The target is an SMI1/KNR4 family protein from Myroides.

Target sequence: MKEIKSINVALFDQAVEIMKQKFNMEKRPLTKTAEANFIRNFGEEIGTFFINHSYESGWRFGKNLFSQVAFLHGSNFSKYNKEIYKKGYYIIGSGLHDDLIILNLNTGTIGYIDSDLFYRSEKEYTVEELFKDTGLDLGTFYYRSVVEDDNFYGRASDL

Starting nanobody, numbered sequentially along its chain: QVQLQESGGGLVQPGGSLRLSCAASGRLSDSIGASWFRQAPGKEREFVAVAIISSGKTFYADSVQGRFTVSRDDAKNTVYLQMNSLKPEDTAVYYCAIKKALPGSFFKNYWGQGTQVTVSS

Predicted starting complex, target first:
Amino acid sequence: MKEIKSINVALFDQAVEIMKQKFNMEKRPLTKTAEANFIRNFGEEIGTFFINHSYESGWRFGKNLFSQVAFLHGSNFSKYNKEIYKKGYYIIGSGLHDDLIILNLNTGTIGYIDSDLFYRSEKEYTVEELFKDTGLDLGTFYYRSVVEDDNFYGRASDL
Amino acid sequence: QVQLQESGGGLVQPGGSLRLSCAASGRLSDSIGASWFRQAPGKEREFVAVAIISSGKTFYADSVQGRFTVSRDDAKNTVYLQMNSLKPEDTAVYYCAIKKALPGSFFKNYWGQGTQVTVSS
Repeated sequence: MKEIKSINVALFDQAVEIMKQKFNMEKRPLTKTAEANFIRNFGEEIGTFFINHSYESGWRFGKNLFSQVAFLHGSNFSKYNKEIYKKGYYIIGSGLHDDLIILNLNTGTIGYIDSDLFYRSEKEYTVEELFKDTGLDLGTFYYRSVVEDDNFYGRASDL
Repeated sequence: QVQLQESGGGLVQPGGSLRLSCAASGRLSDSIGASWFRQAPGKEREFVAVAIISSGKTFYADSVQGRFTVSRDDAKNTVYLQMNSLKPEDTAVYYCAIKKALPGSFFKNYWGQGTQVTVSS
């Protein structure tokens, strides 16, 4: 039986509080249209999470970037990334070496795709073949990335 | 399907420059990335450069970083590779490639026929 993990918002918020000790993480309100898109595409719980964590820039939690939310819709729903999204893979940031950080909507977990294989390889593949799952929900992933820093995951090859 | 035609190859002395062009029949804006690969005699084809369409980011093989620049002109549906400070080891057939996401999240490169670059004194 597969369980879909919820975002641990409390742990994510703790990670943000740690980050705020060094950075001014100023929020950037989304447009009404963008908010509606997040709710429609992800439902109220996940959509509300992204709406509440829209900042003026992306932020690197240890090794792992949490991208600027205002631009996530364009990058994920573009005609060249839509096939990934149709399979429930949503790009939310980047790790070391520009590896893609993916929220897998089918499991509620975070994983990586190796950027060299994805962009630079001549080999043919499916996204499922490249995806390396951490098994962690989004909140736990970024919290551990901040507190464990160099001892935490940063790229697909760490898995 | 996408058809690609490279041009601009030729013979050049070490330290010289060439600009390769790749004209695409399909829209570049529908692609994951537009890239260049090369194959020297007796070697496997290797990555040279990519322009990622969604972000505009570019990546280069270490051997060409700082000397080569990939760019594109979406209105002309064309990808370019500006090659400066050419070295004999850059001698190869250069291929343009377009990576597309196909149904089933299947990712495939479409290839041109290649253009020869020869760097020799």

All structures and binding effects here are computed rather than measured, so they may be mistaken.

What's the verdict on round 1, the replacement L28I in the binder's CDR1?

Prediction: Unfavourable, with weaker binding expected. L28 has no steady contact with the target, and the isoleucine variant cannot be placed with confidence, so the contacts do not explain the loss. The starting design remains the reference, the best design so far, on which each round builds.

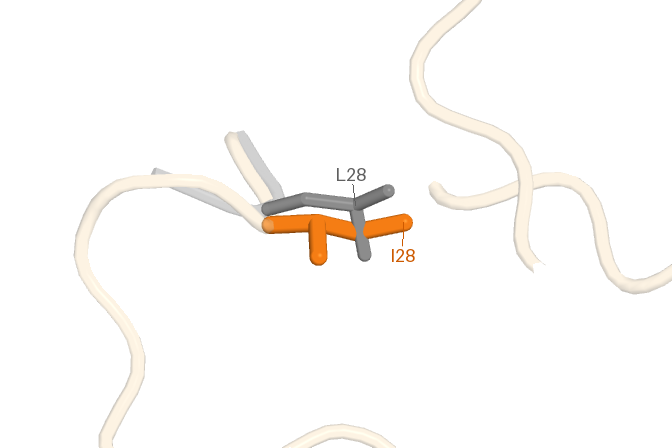
L28I, with no target residue near enough to draw; close-ups show old side chains in gray, new ones in orange and target residues in blue. Throughout, dashed lines are the polar contacts of just the one model drawn; the text counts only contacts that most of the models share.

In round 2, would swapping the reference for the variant with I32L, S54R and K108M improve our binder?

Prediction: No, a setback. In the reference, I32 in CDR1 rests against target Y80, F118 and Y119, S54 in CDR2 touches target Y80, and K108 in CDR3 forms a salt bridge with target E124. The variant has no reliable pose. Altered branching, a bulky arginine or the lost salt bridge could each be responsible.

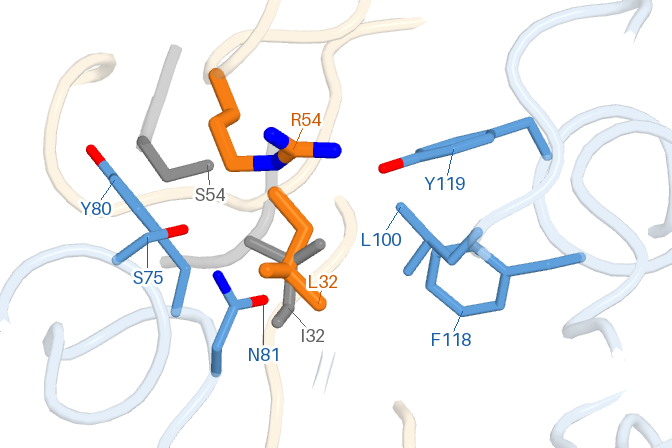
I32L and S54R near target Y80, F118 and Y119.

Judge round 3, K99V in CDR3: does predicted binding drop?

Prediction: Yes, it drops steeply. The binder's K99 lies against target Y119 and hydrogen bonds to the backbone of target S121. With valine, no dependable pose emerges. A short side chain with no hydrogen-bond donor probably cannot stand in for the long lysine.

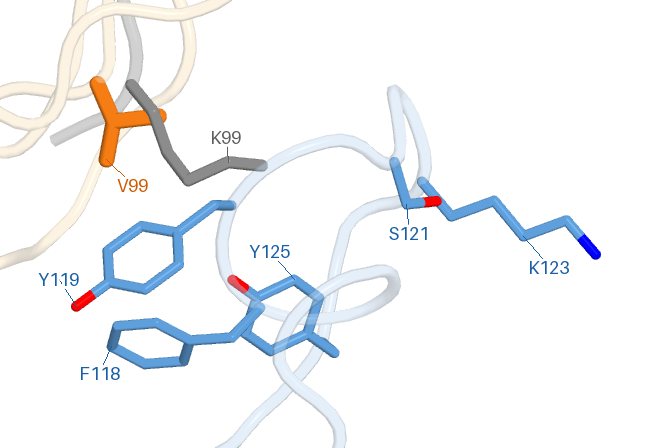
K99V laid onto the earlier pose, with target F118, Y119 and S121.

What's the verdict on round 4, which brings P103E, S105G and F107L into CDR3?

Prediction: Favourable: modelled binding improves greatly, and this variant becomes the reference. Binder position 103 only grazes target E83, before and after. G105 gives up serine's packing against target V127 and its hydrogen bond to target E128, but keeps the backbone pairing with V127. L107 loses phenylalanine's contact with target I84, yet still sits against target F118 and Y125 and bonds to the Y125 backbone.

Nearby, binder A101 shifts from target E83 to I84, and the backbone of binder N109 gains a bond to target E124. Smaller side chains may let the loop settle more comfortably, though no single replacement can take the credit.

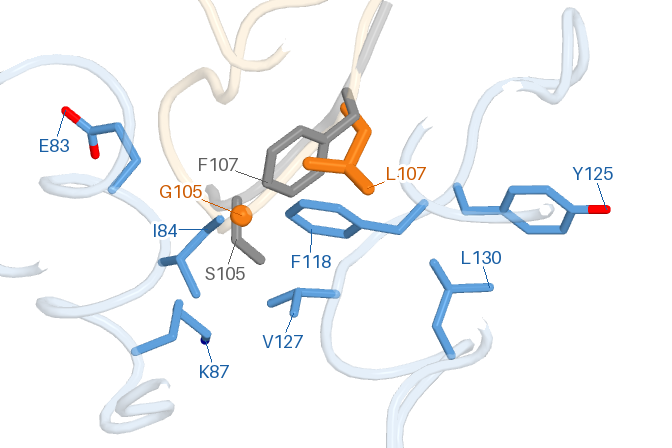
F107L and S105G among target I84, F118, Y125 and V127.

Would adopting round 5's I32L, G104P and N109Y improve on the reference?

Prediction: No, a large setback, with no trustworthy pose. Binder I32 contacts target F118 and Y119, while binder G104 skims target E83, K87 and T126. Binder N109 hydrogen bonds to the target backbone at S121 and E122. Proline may restrict the loop, and tyrosine may be too large to reproduce asparagine's bonds, but neither effect can be separated from I32L.

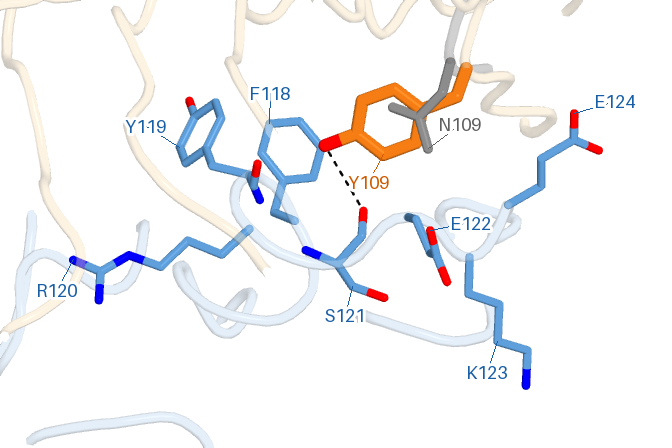
N109Y beside target S121, E122 and E124.

Judge round 6, L107T in CDR3: does predicted binding drop?

Prediction: Yes, sharply. Threonine keeps the contact with target F118 and the backbone pairing with target Y125, and even adds a hydrogen bond to that backbone. However, it loses leucine's packing against Y125. Since this replacement comes alone, it suggests that hydrophobic cover for these aromatic rings is worth more than an extra polar bond.

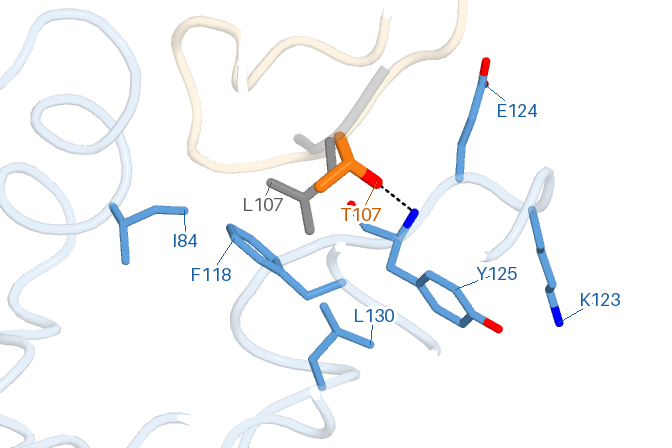
L107T with target I84, F118, Y125 and L130.

What's the verdict on round 7, combining F59L in CDR2 with L107P and N109G in CDR3?

Prediction: Unfavourable, with much weaker computed binding and an uncertain pose. Binder F59 only brushes target D98 and R120, whereas the other two positions are closely engaged. Proline at 107 has no backbone NH, which could disrupt pairing with target Y125. Glycine at 109 removes the side chain that bonds to target S121 and E122. Either could contribute.

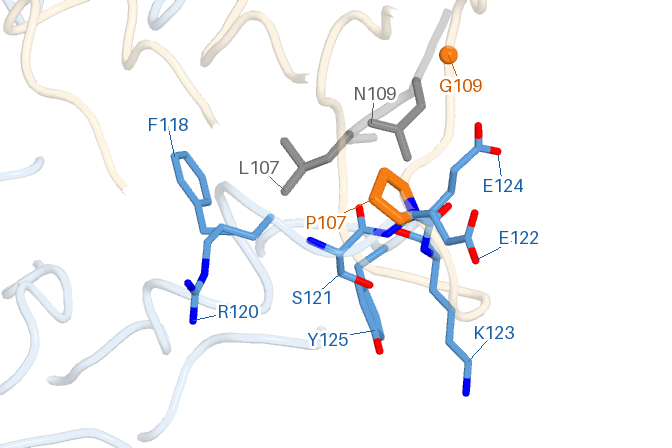
L107P and N109G laid onto the earlier pose, with target F118, S121, E122 and Y125.

In round 8, would trading the reference for the CDR1 variant S31P improve our binder?

Prediction: No, a step back. Serine and proline both make only glancing contact with target Y80. Binder D30 and I32 actually gain packing against that ring, so the contacts do not account for the result.

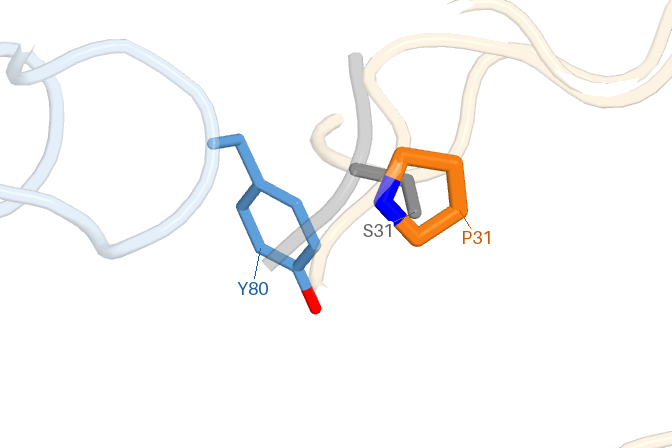
S31P next to target Y80.

Judge round 9, K99R in CDR3: does predicted binding drop?

Prediction: No, it climbs, and R99 joins the reference. Like lysine, arginine lies against target F118 and Y119 and bonds to the backbone of target S121. It also reaches the target backbone at L117, F118 and K123. Its broad guanidinium group can donate hydrogen bonds to several carbonyls at once, which probably explains the gain, even though binder D30 loses its salt bridge with target K79.

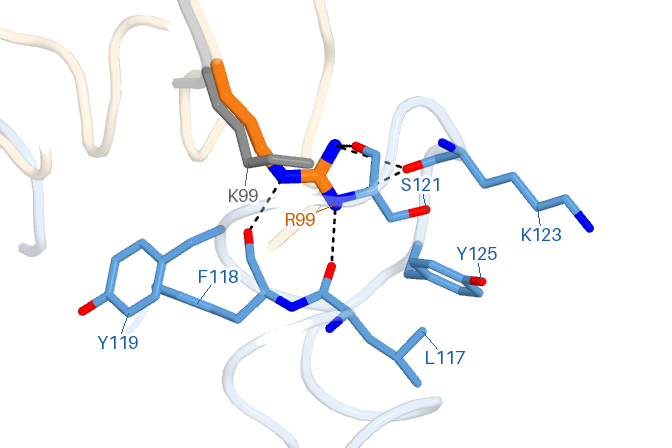
K99R with target L117, F118, Y119, S121 and K123.

What's the verdict on round 10, with L102P, E103R and F106Y in CDR3?

Prediction: Unfavourable, with far weaker binding expected. Binder L102 and E103 hardly reach target E83, while binder F106 rests on target E124 and Y125. Arginine near an acidic residue might look attractive, and tyrosine adds only a hydroxyl, but the variant cannot be reliably positioned. Proline may distort the loop, though the cause remains unresolved.

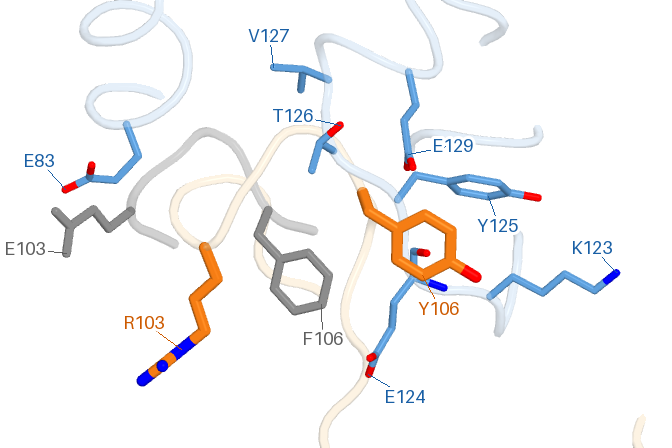
F106Y and E103R laid onto the earlier pose, with target E83, E124 and Y125.

Would adopting round 11's K57R in CDR2 improve on the reference?

Prediction: No, it's a lateral change, and the reference keeps K57. Both lysine and arginine form a salt bridge with target D98. Here arginine finds no additional partners, so either positive side chain seems to serve equally well.

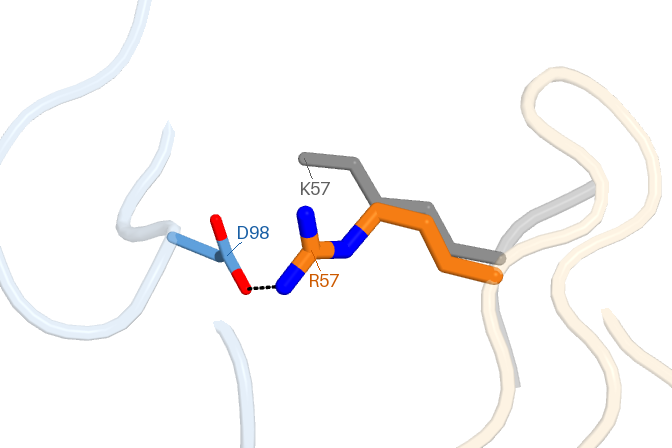
K57R beside target D98.

Judge round 12, with I53V and F59M in CDR2 and L102V in CDR3: does predicted binding drop?

Prediction: No, it rises, and all three replacements enter the reference. V53 settles against target Y80, which isoleucine only skimmed. M59 lies against target R120, whereas phenylalanine contacted target D98. Binder position 102 stays marginal to target E83. A better CDR2 fit may outweigh the lost salt bridge between binder K108 and target E124, but the individual contributions are unknown.

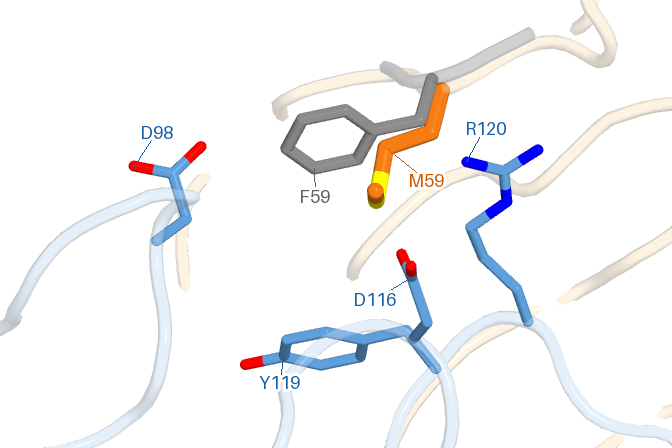
F59M among target D98, D116, Y119 and R120.

What's the verdict on round 13, with S31A in CDR1 and G104S and G105N in CDR3?

Prediction: Unfavourable, with much weaker modelled binding. Binder positions 31 and 104 remain on the fringe of the interface. N105 preserves the backbone bond with target V127 and adds packing against target K87 and V127, so lost contacts are not an evident explanation. The loop may need backbone angles that glycine adopts most easily.

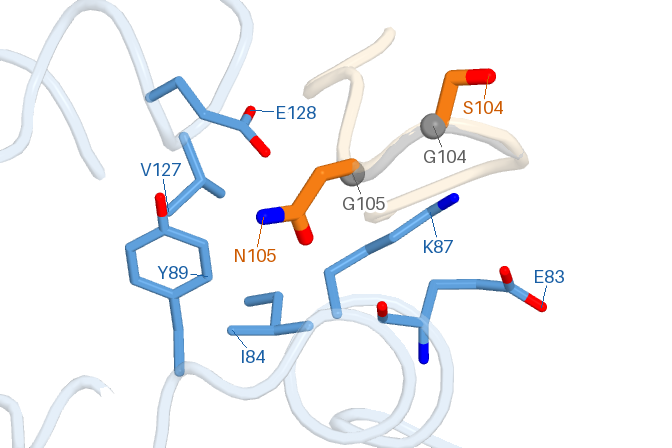
G105N and G104S near target K87, V127 and E128.

In round 14, would swapping the reference for the variant with V53Y, E103Q and G105I improve our binder?

Prediction: No, a major setback. Binder Y53 contacts target Y80 as valine did, and binder Q103 loses a faint contact with target E83. I105 keeps the backbone pairing while pressing against target K87, V127 and E128. Elsewhere, binder D30 loses its packing with target K79. A branched side chain at 105 might strain the loop, although the accompanying replacements could also matter.

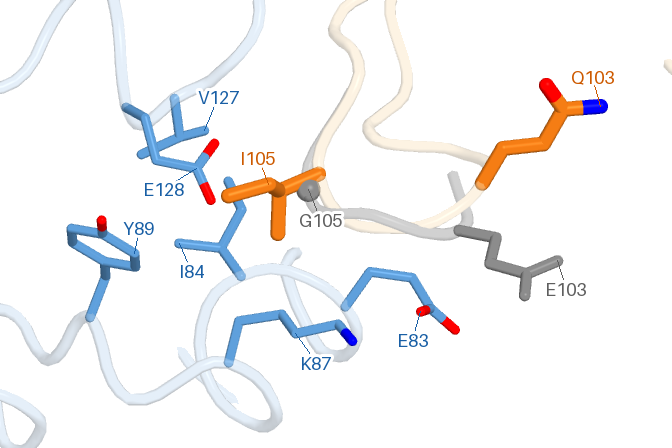
G105I and E103Q with target E83, K87, V127 and E128.

Judge round 15, with D30A in CDR1 and G105D and F106M in CDR3: does predicted binding drop?

Prediction: Yes, by a wide margin. A30 gives up aspartate's contact with target K79. D105 adds packing against target K87, T126 and V127, plus bonds to the target backbone at V127 and E128. M106 retains contact with target E124 and Y125 and adds T126. However, binder L107 no longer packs against target Y125, echoing round 6. The new contacts may come at the expense of a more valuable one.

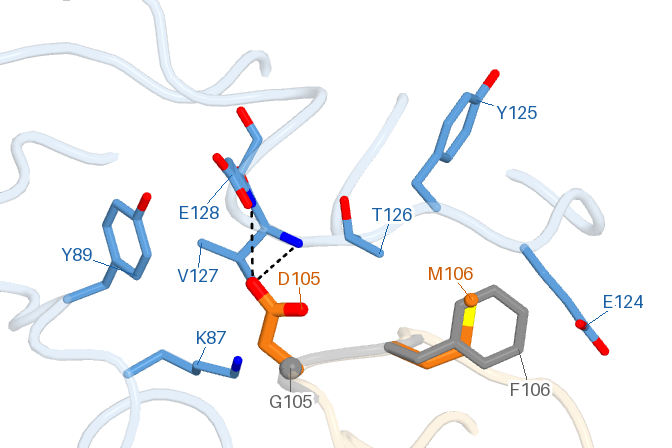
G105D and F106M with target K87, Y125, T126 and V127.

The best design overall comes from round 12 and is predicted to bind far better than the start. It carries I53V, F59M, K99R, L102V, P103E, S105G and F107L.

Its sequence: QVQLQESGGGLVQPGGSLRLSCAASGRLSDSIGASWFRQAPGKEREFVAVAIVSSGKTMYADSVQGRFTVSRDDAKNTVYLQMNSLKPEDTAVYYCAIRKAVEGGFLKNYWGQGTQVTVSS

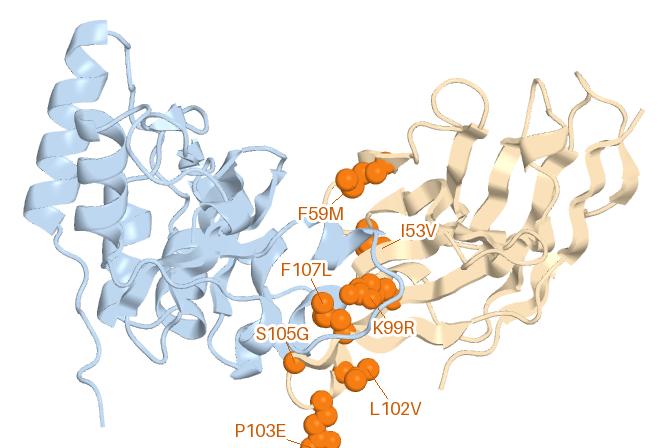
The whole final complex, with the target pale blue, the binder pale orange and side chains that differ from the start as orange spheres.

What, then, does this target want from a binder? The predictions favour a CDR3 that hydrogen bonds to the target's backbone and covers its aromatic rings. Single replacements give the clearest evidence: arginine at binder position 99, reaching the backbone of target L117, F118, S121 and K123, and a hydrophobic leucine at 107, against target F118 and Y125.

Combined replacements point more tentatively to binder glycines at 104 and 105, the latter paired with target V127, and to binder F106 and N109 along target E122 to Y125. Around this core, the favoured design sets hydrophobic I32 against target F118 and Y119, V53 against target Y80 and M59 against target R120. The binder's untested framework residues F37, R45 and W111 surround target E122.

The predictions argue against a short nonpolar side chain at 99, a small polar one at 107 and, less certainly, new CDR3 prolines or larger residues at 105. They favour preserving the loop's fit over simply adding contacts.